Client: Here is my target, an AAA family ATPase from Phenylobacterium sp., possibly just one domain: MIIHLNGYPGVGKLTVGRILAQRLNGRLLDNHAIYDVAFALADFRSPSWDLLARGVRDVAFNGVEALPLDVPVVTTNACSDSDWGREMWQAMLDMAVRRGSKFLVVSMACSPEENARRVQSEGRGRGGKMTDPIALQAYRKNWALLDTGGDALLRLDCTQLSAEAAALAILDWLASYRQAEIPTGIRPRGPVS

And here is my starting minibinder: VAELAREMKEEAVKSGAHGDSRVTSLLFKELKERARELGFTEEEEVAAIDELAAMLGKHDRER

Co-folded model of the target and the binder:
């Protein structure tokens, strides 16, 4: 399965993603791995940036498809209802189909106030990381996050959750999802139903 | 305020990635730098960010 964590900057996707990948004995593909080459080598307003980011994305997704099917993969992003966000979202859905994997979406949210507080506390990351609460609120006001087209959706309110508590909630949900895929009264190898 | 936001919007839409949160963050940082060079107040900087975000969001919704 592929477990995608989607949420605005600062909601804790990377930290939660690391915990999930470790607990599932799986892999983590964080969105920084996709974008950092483009930021290093091209102006973010240029077609060269777009070309580099798409190229790295395609290589990374080929890498996910090459992993054994029983290896869980956690992905993170802030895919929104922009042209770019919709393209990335569709690329992830298509990658899951090519792999033959279930695509499970976790929509990680917190209150606007807590999100603003968290982006200020995240320290200075690599280029493009949103750390200004005014910029964050302008972004939240104008772009909604995507959450459709996957095999399941969890909407998780992280406002009062630590990263560990959020990860445990997602693990409990994953366990419940696996049980719900096996219809009640039918055994998984049930030759006698 | 509106003129700066419009200029920045026209530059931003030359790429398909202007709605990515990391690209948008850099656009807002550059807008603040230009606003300071033009002598904008802090309130005018915030208004410029809000206007640029609204222009870009509308652009994405109307396509």
């Amino acid at each position: 399965m592929i477990i995608h964590l989607n949420g605005y900057p600062g909601v804790g996707k990377l930290t939660v993603g690391r915990i999930l990948a470790q607990r599932l004995n799986g892999r983590l593909l964080d969105n920084h791995a996709i974008y950092d080459v483009a930021f290093a080598l091209a102006d973010f307003r240029s077609p060269s940036w777009d070309l580099l980011a798409r190229g790295v994305r395609d290589v990374a997704f080929n890498g996910v498809e090459a992993l054994p099917l029983d290896v869980p993969v956690v992905t993170t992003n802030a895919c929104s209802d922009s042209d770019w966000g919709r393209e990335m979202w569709q690329a992830m859905l298509d990658m899951a189909v090519r792999r033959g994997s279930k695509f499970l979406v976790v929509s990680m949210a917190c209150s606007p106030e807590e999100n603003a507080r968290r982006v200020q506390s995240e320290g200075r990351g690599r280029g493009g990381k949103m750390t200004d609460p005014i910029a964050l609120q302008a972004y939240r006001k104008n772009w909604a996050l995507l959450d459709t087209g996957g095999d399941a959706l969890l909407r998780l309110d992280c406002t009062q959750l630590s990263a560990e508590a959020a990860a445990l909630a997602i693990l409990d949900w994953l366990a419940s999802y696996r049980q719900a895929e096996i219809p009640t009264g039918i055994r998984p190898r049930g030759p006698v139903s | 305020v509106a003129e700066l936001a419009r200029e920045m919007k026209e530059e931003a839409v030359k790429s398909g990635a202007h709605g990515d949160s990391r690209v948008t963050s850099l656009l807002f940082k550059e807008l603040k730098e230009r606003a300071r060079e033009l002598g904008f107040t802090e309130e005018e900087e915030v208004a410029a960010i809000d206007e640029l975000a609204a222009m870009l969001g509308k652009h994405d919704r109307e396509r």

Where do they meet?

Consultant: The binder's first loop and second helix lie against the target's aromatic Tyr35, Phe39, Phe44, Trp49, Trp84 and Tyr139, with charged Asp36, Arg45, Asp50 and Asp132 nearby. Its third helix runs past target Ile134, Ala138 and Trp143. Every structure here is modelled, and each binding verdict is a prediction from that model, never a measurement. We compare each mutant with the best design so far, the reference.

Client: What about A17G+E30Q+D60N+R63A? Binder Ala17 rests on target Trp49 and Trp84, Glu30 pairs with Arg45, Asp60 hydrogen-bonds to Trp143, and Arg63 pairs with Asp83.

Consultant: Predicted binding is reduced. Gly17 and Gln30 make hydrogen bonds, but the tryptophan packing, both salt bridges and the Trp143 bond disappear. Those losses probably add up.

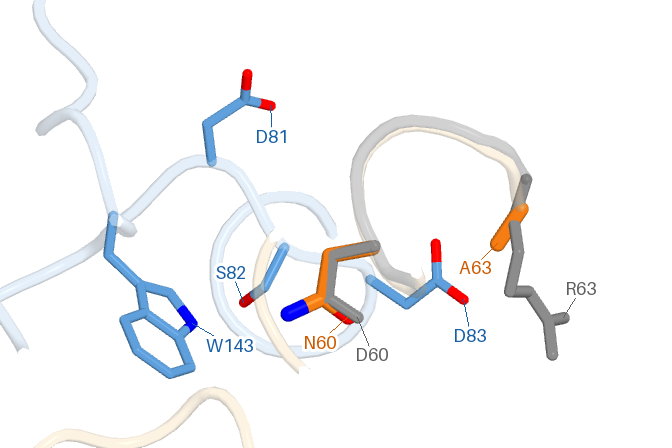
D60N+R63A near target Ser82, Asp83 and Trp143, with old side chains gray, new ones orange and target residues blue. The close-ups each come from a single predicted structure, whose polar contacts are dashed; the text goes by what most predictions agree on, which may be fewer bonds.

Client: And S21A+L26R+K32R? Binder Ser21 touches target Pro9 and Tyr139, Leu26 touches Phe39, Phe44 and Gly128, and Lys32 pairs with Asp132.

Consultant: This mutant comes out ahead in the prediction and becomes the reference. All three keep their partners, so contacts alone don't explain it. Alanine may suit its nonpolar neighbors and favor the helix, while arginine's long stem can replace leucine's packing.

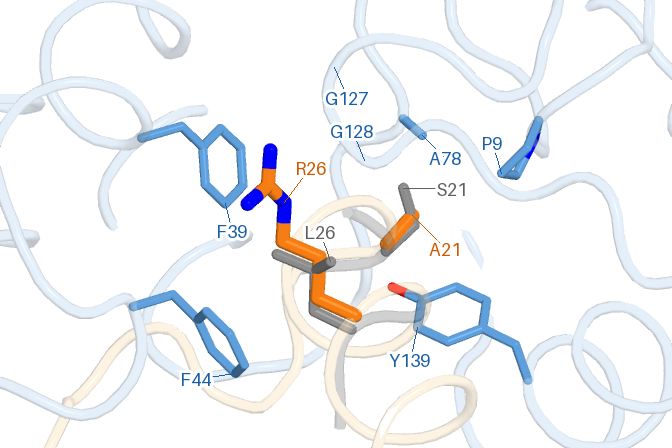
L26R+S21A beside target Pro9, Phe39, Phe44 and Tyr139.

Client: How does D20I+L27V+R32K fare? Binder Asp20 hydrogen-bonds to target Tyr35 and touches Trp84, Leu27 meets Phe44 and Arg45, and Arg32 pairs with Asp132.

Consultant: Predicted binding is far weaker, with no reliable placement of the binder. Isoleucine cannot make aspartate's hydrogen bond, which makes it a suspect, though the edits aren't separable.

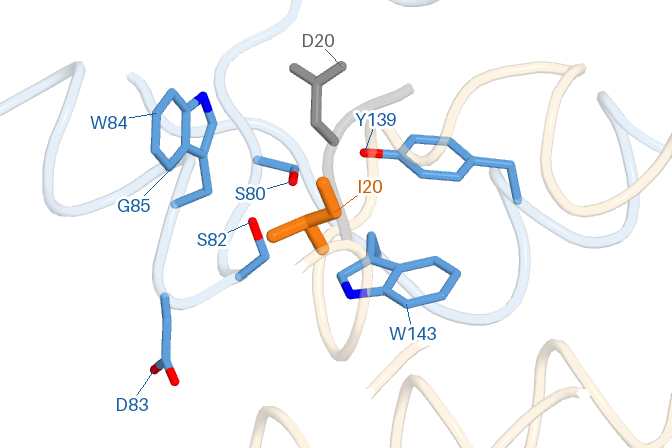
D20I overlaid on the reference pose, near target Trp84 and Tyr139.

Client: What of R32I+A53L+R63Y? Both binder arginines form salt bridges, to target Asp132 and Asp83, and Ala53 sits against Ala138.

Consultant: It is expected to be a much weaker binder, and its position is uncertain. Neither replacement for arginine carries a charge, and leucine may crowd Ala138.

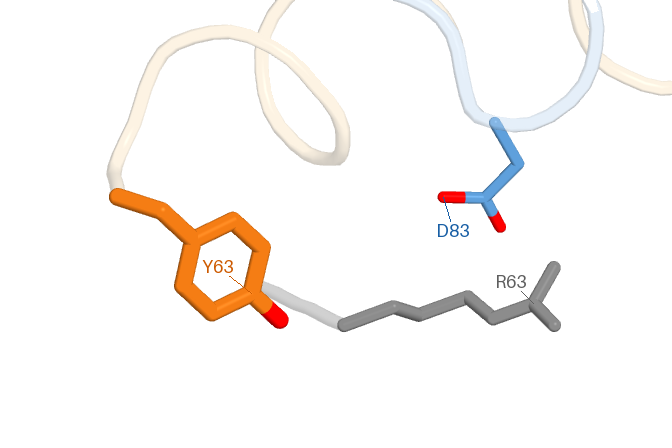
R63Y overlaid on the reference pose, beside target Asp83.

Client: And D20W+I49M+D60R? Binder Asp20 and Asp60 hydrogen-bond to target Tyr35 and Trp143, while Ile49 only grazes the stretch around Ile134.

Consultant: It falls far behind in the prediction, without a trustworthy pose. Two short hydrogen-bond acceptors become bulky side chains, plausibly costing both bonds and fit.

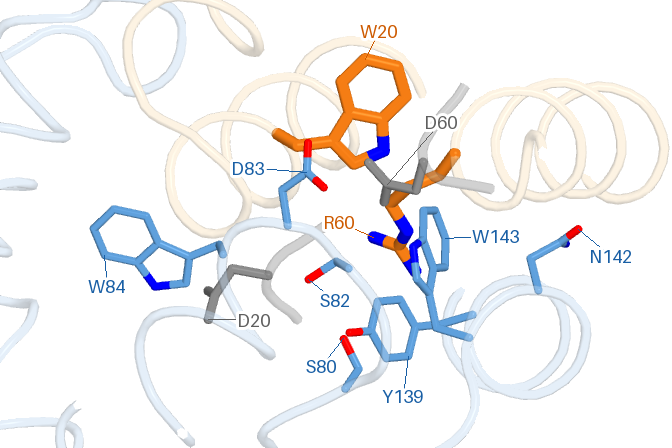
D60R+D20W overlaid on the reference pose, near target Asp83, Trp84 and Trp143.

Client: What happens with G16P+S25A+L52V? Binder Gly16's backbone bonds to target Asp50, Ser25 bonds to the backbone of Gly128 and Met130, and Leu52 has no steady partner.

Consultant: Predicted binding is essentially unchanged, so the reference stays. Pro16 rests against Asp50 and Ala25 against Met130. The vanished hydrogen bonds seem dispensable, or are offset by binder Ser15 switching from Asp50 to the backbone of target Phe44.

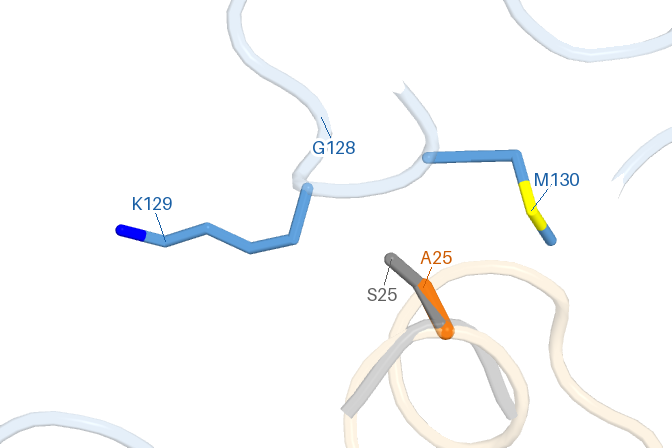
S25A beside target Gly128, Lys129 and Met130.

Client: And E11F+S15P+A21L+A54I? Binder Glu11 pairs with target Arg45, Ser15 meets Arg45 and Asp50, Ala21 touches Pro9 and Tyr139, and Ala54 grazes Asn142.

Consultant: Predicted binding is sharply reduced. Phe11 and Pro15 largely lose touch, and the binder loop loses backbone bonds to target Asp50 and Ser80. Leu21 keeps its partners, but its bulk may displace the loop.

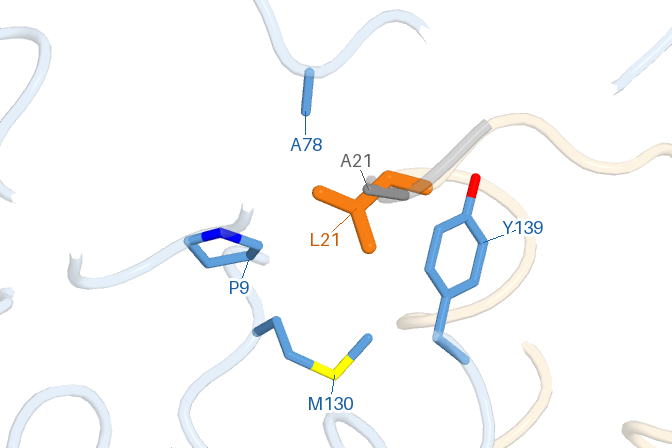
A21L among target Pro9, Ala78, Met130 and Tyr139.

Client: What about G19S+R22Y+S25A+V46A? Binder Gly19's backbone bonds to target Ser80 and Tyr139, and Arg22 lies on Tyr35 and Phe39, pairing with Asp36. Ser25 bonds to Gly128 and Met130, and Val46 touches Ile134.

Consultant: Predicted binding is improved, making this the reference. Tyr22 hydrogen-bonds to target Asp36 and nestles among His32, Tyr35, Phe39, Gly128 and Lys129. Ser19 adds a bond to Ser82 and touches Trp143, while both alanines keep the old packing. Fuller filling by the ring and serine's added contacts are likely contributors.

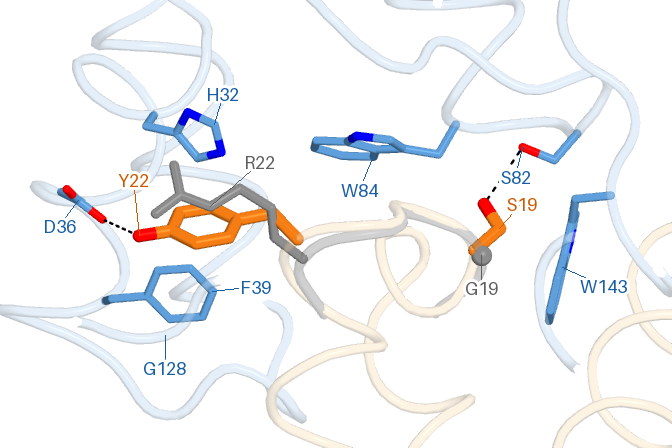
R22Y+G19S with target His32, Asp36, Phe39, Ser82 and Trp143.

Client: And D20E+T24I+E30L+R32K? Binder Asp20 bonds to target Tyr35, Thr24 touches Tyr139, and Glu30 and Arg32 pair with Arg45 and Asp132.

Consultant: The prediction puts it far behind. Glu20 keeps the charge but loses the Tyr35 bond, suggesting that length matters there. Leu30 gives up its salt bridge, and the loop's bonds to target Asp50 go. Lys32 still pairs, and Ile24 additionally reaches Trp143.

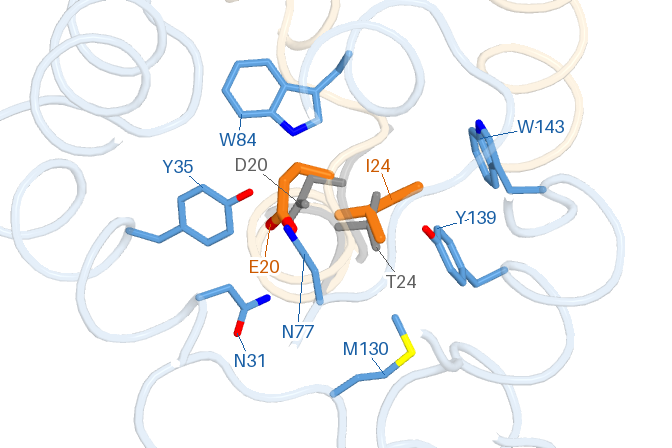
D20E+T24I near target Tyr35, Trp84, Tyr139 and Trp143.

Client: How about Y22R+A25L+R26N+A54L? Binder Tyr22 fills the pocket by target Asp36, and Ala25 touches Met130. Arg26 meets Asp36, Phe39, Phe44 and Gly128, and Ala54 grazes Asn142.

Consultant: Predicted binding is much weaker, and the binder shifts. Arg22 pairs with Asp36 but packs less widely, Asn26 retains only Phe44, and Leu25 meets Pro9 and Ala135 instead. Arginine served at 22 earlier, so I suspect crowding at 25 and lost reach at 26 contribute.

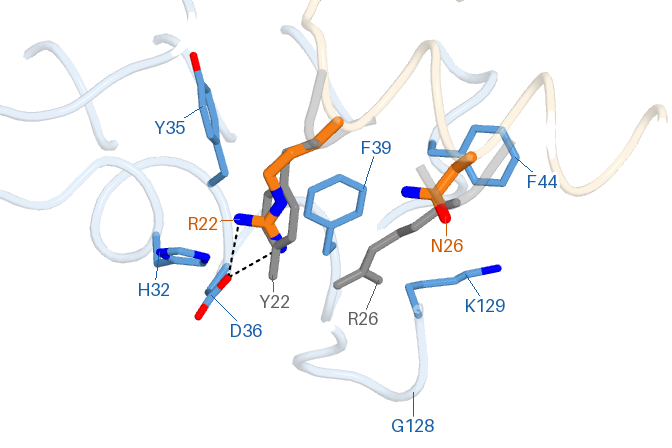
Y22R+R26N beside target Tyr35, Asp36, Phe39 and Phe44.

Client: And G16P+L27I+D50R+H59Y? Binder Gly16 bonds to target Asp50, and Leu27 touches Phe44. The binder's own Asp50 grazes target Ala138, and His59 has no steady partner.

Consultant: It is expected to be a stronger binder and takes over as the reference. Pro16 now rests on target Trp84, and binder Ser19 gains a backbone bond to Ser80. Ile27 keeps Phe44, while Arg50 and Tyr59 make little contact. Proline may stiffen the loop, but it appeared earlier without a gain, so the credit is uncertain.

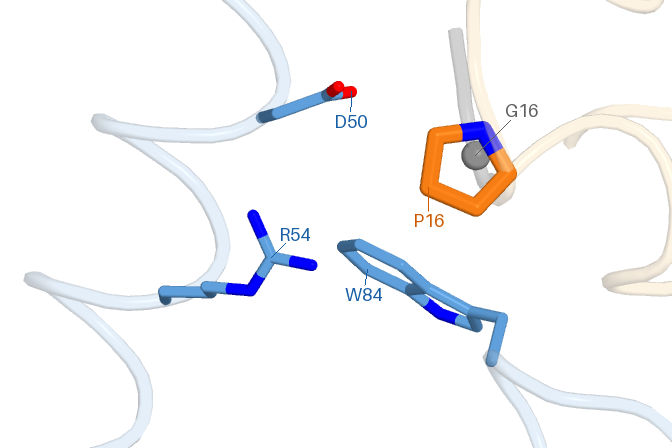
G16P near target Asp50, Arg54 and Trp84.

Client: What about A17P+Y22A+A25R+D60Q? Binder Ala17 touches target Trp49 and Trp84, Tyr22 occupies its pocket, Ala25 touches Met130, and Asp60 bonds to Trp143.

Consultant: Predicted binding is greatly reduced, and no dependable pose emerges. Alanine would leave the pocket largely empty, while arginine may be too large at 25, where only small residues have fared well.

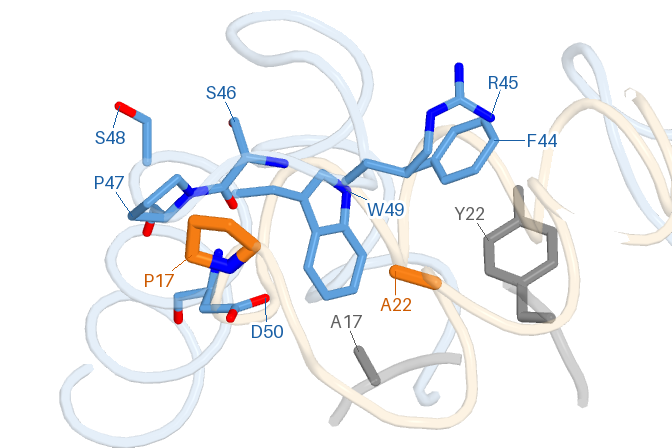
Y22A+A17P overlaid on the reference pose, with target Phe44, Trp49 and Asp50.

Client: And A2S+M8I+A35G? None of these binder residues steadily touches the target.

Consultant: Predicted binding stays about the same, and we keep the reference. The replacements make no steady contact either, which likely explains it.

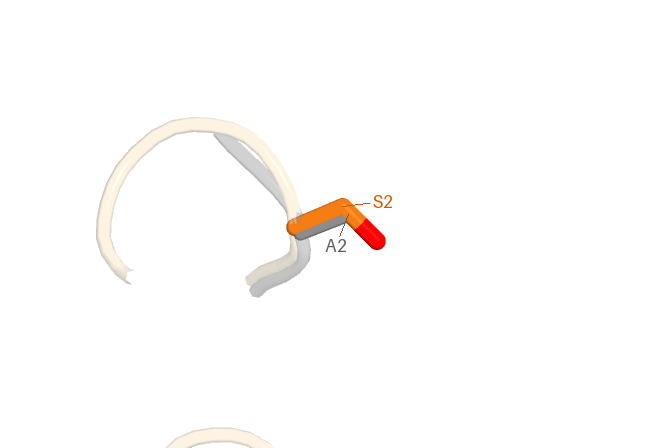
A2S, with no target residue close enough to draw.

Client: What of V23I+R32L+A54G+R61K? Binder Val23 touches target Trp49, Arg32 pairs with Asp132, and Ala54 and Arg61 graze Asn142.

Consultant: This one comes out far behind in the prediction, with no convincing placement. Leucine cannot pair with Asp132, and glycine may loosen the third helix.

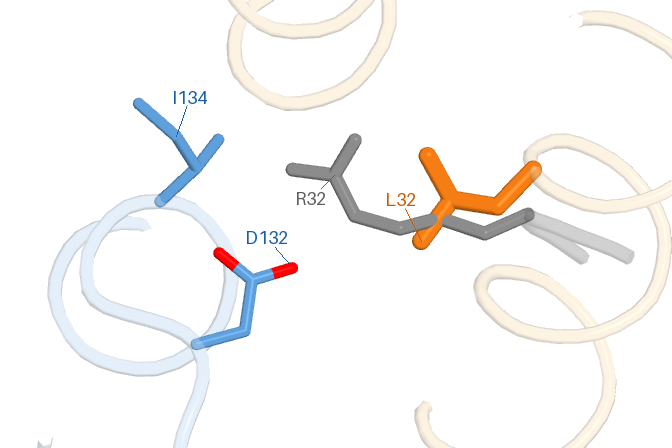
R32L overlaid on the reference pose, near target Asp132 and Ile134.

Client: And E11P+D20Y+R32K? Binder Glu11 now only brushes target Arg45, Asp20 bonds to Tyr35 and touches Trp84, and Arg32 pairs with Asp132.

Consultant: Expect a much weaker binder; the model cannot place it reliably. Proline may break the first helix, and tyrosine may not fit Asp20's space. Every mutant changing Asp20 also changes something else, though, usually Arg32.

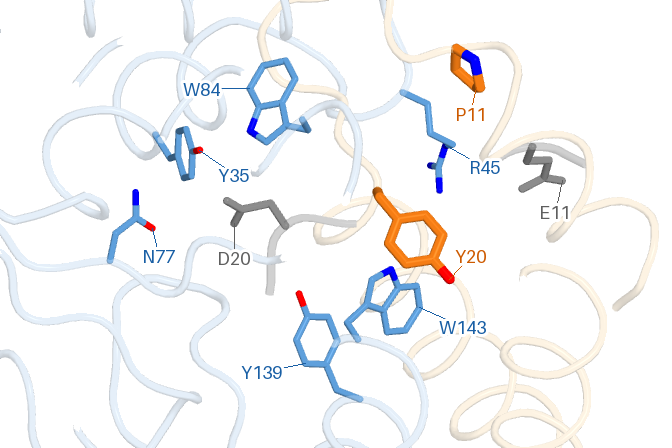
D20Y+E11P overlaid on the reference pose, near target Tyr35, Arg45 and Trp84.

Client: How does A46F+R50W+L56I+R61Q do? Binder Ala46 touches target Ile134 and Leu56 touches Trp143, while Arg50 grazes Ile134 and Ala138, and Arg61 grazes Asn142.

Consultant: Predicted binding is far weaker. Phe46 and Ile56 keep their partners, Gln61 loses touch, and Trp50 spreads over target Gln137, Ala138 and Lys141. The contacts don't explain the drop; perhaps the large rings sit poorly against this helix.

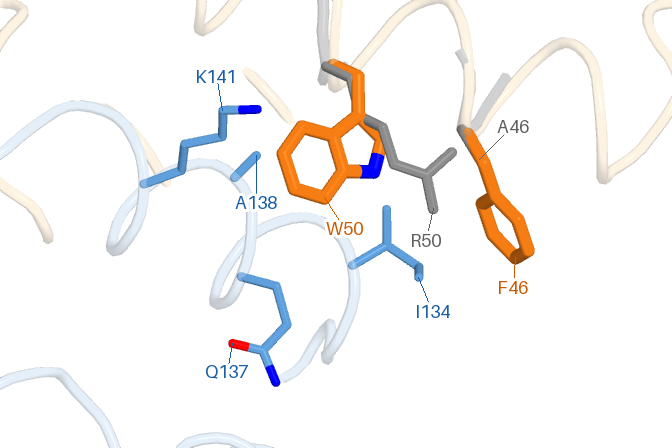
R50W+A46F against target Ile134, Gln137, Ala138 and Lys141.

Client: And T24A+A25S+E37R? Binder Thr24 touches target Tyr139, Ala25 touches Met130, and Glu37 has no steady partner.

Consultant: Predicted binding is effectively unchanged, so the reference stands. Ala24 still meets Tyr139, Arg37 stays clear, and Ser25 regains its bonds to the backbone of target Gly128 and Met130. Small size seems to matter more at 25 than hydrogen bonding.

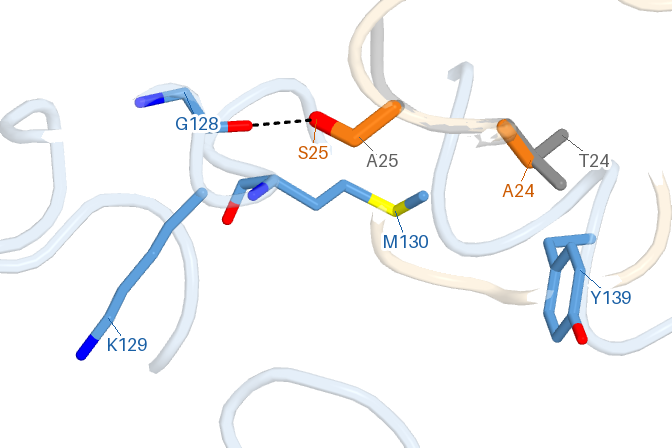
A25S+T24A near target Gly128, Met130 and Tyr139.

Client: Which design is best overall?

Consultant: The one carrying S21A+L26R+K32R, G19S+R22Y+S25A+V46A and G16P+L27I+D50R+H59Y. Its predicted binding is far stronger than the starting design's, with a confidently modelled interface.

Its sequence is: VAELAREMKEEAVKSPAHSDAYVTARIFKELRERARELGFTEEEEAAAIRELAAMLGKYDRER

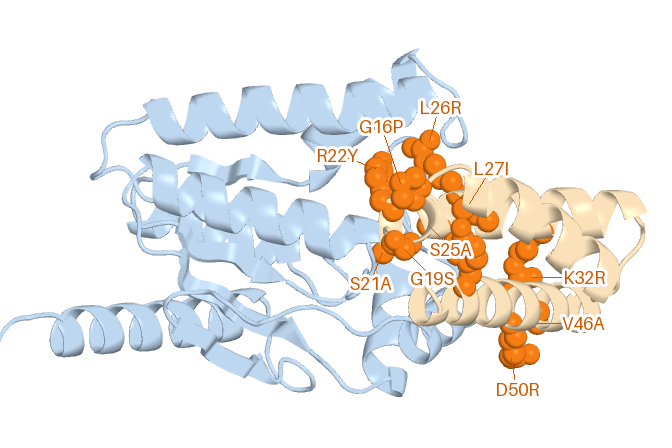
The final complex, target pale blue and binder pale orange, with side chains that differ from the start as orange spheres.

Client: So what does this target want?

Consultant: The predictions favor a compact loop and helix fitted against its aromatic residues, though grouped edits leave individual contributions uncertain. In the binder's loop, that means Pro16 and Ala17 on target Trp84, Ser19 bonding to Ser80, Ser82 and Tyr139, and short Asp20 bonding to Tyr35.

Along the second helix, they favor small residues at 21 and 25, tyrosine at 22 in the pocket by target Asp36, and long Arg26 across Phe39 and Phe44. Nonpolar Val23 and Ile27 cover target Trp49 and Phe44, while Glu30 and Arg32 pair with Arg45 and Asp132. On the third helix, Ala46 and Ala53 supply modest packing, and Leu56 and Asp60 hold target Trp143.

They argue against replacing binder Asp20 or Asp60, removing the charges at 30 and 32, emptying the pocket at 22, and adding bulk at 21 or 25 or large rings at 46 and 50. Extra contact alone does not ensure stronger predicted binding.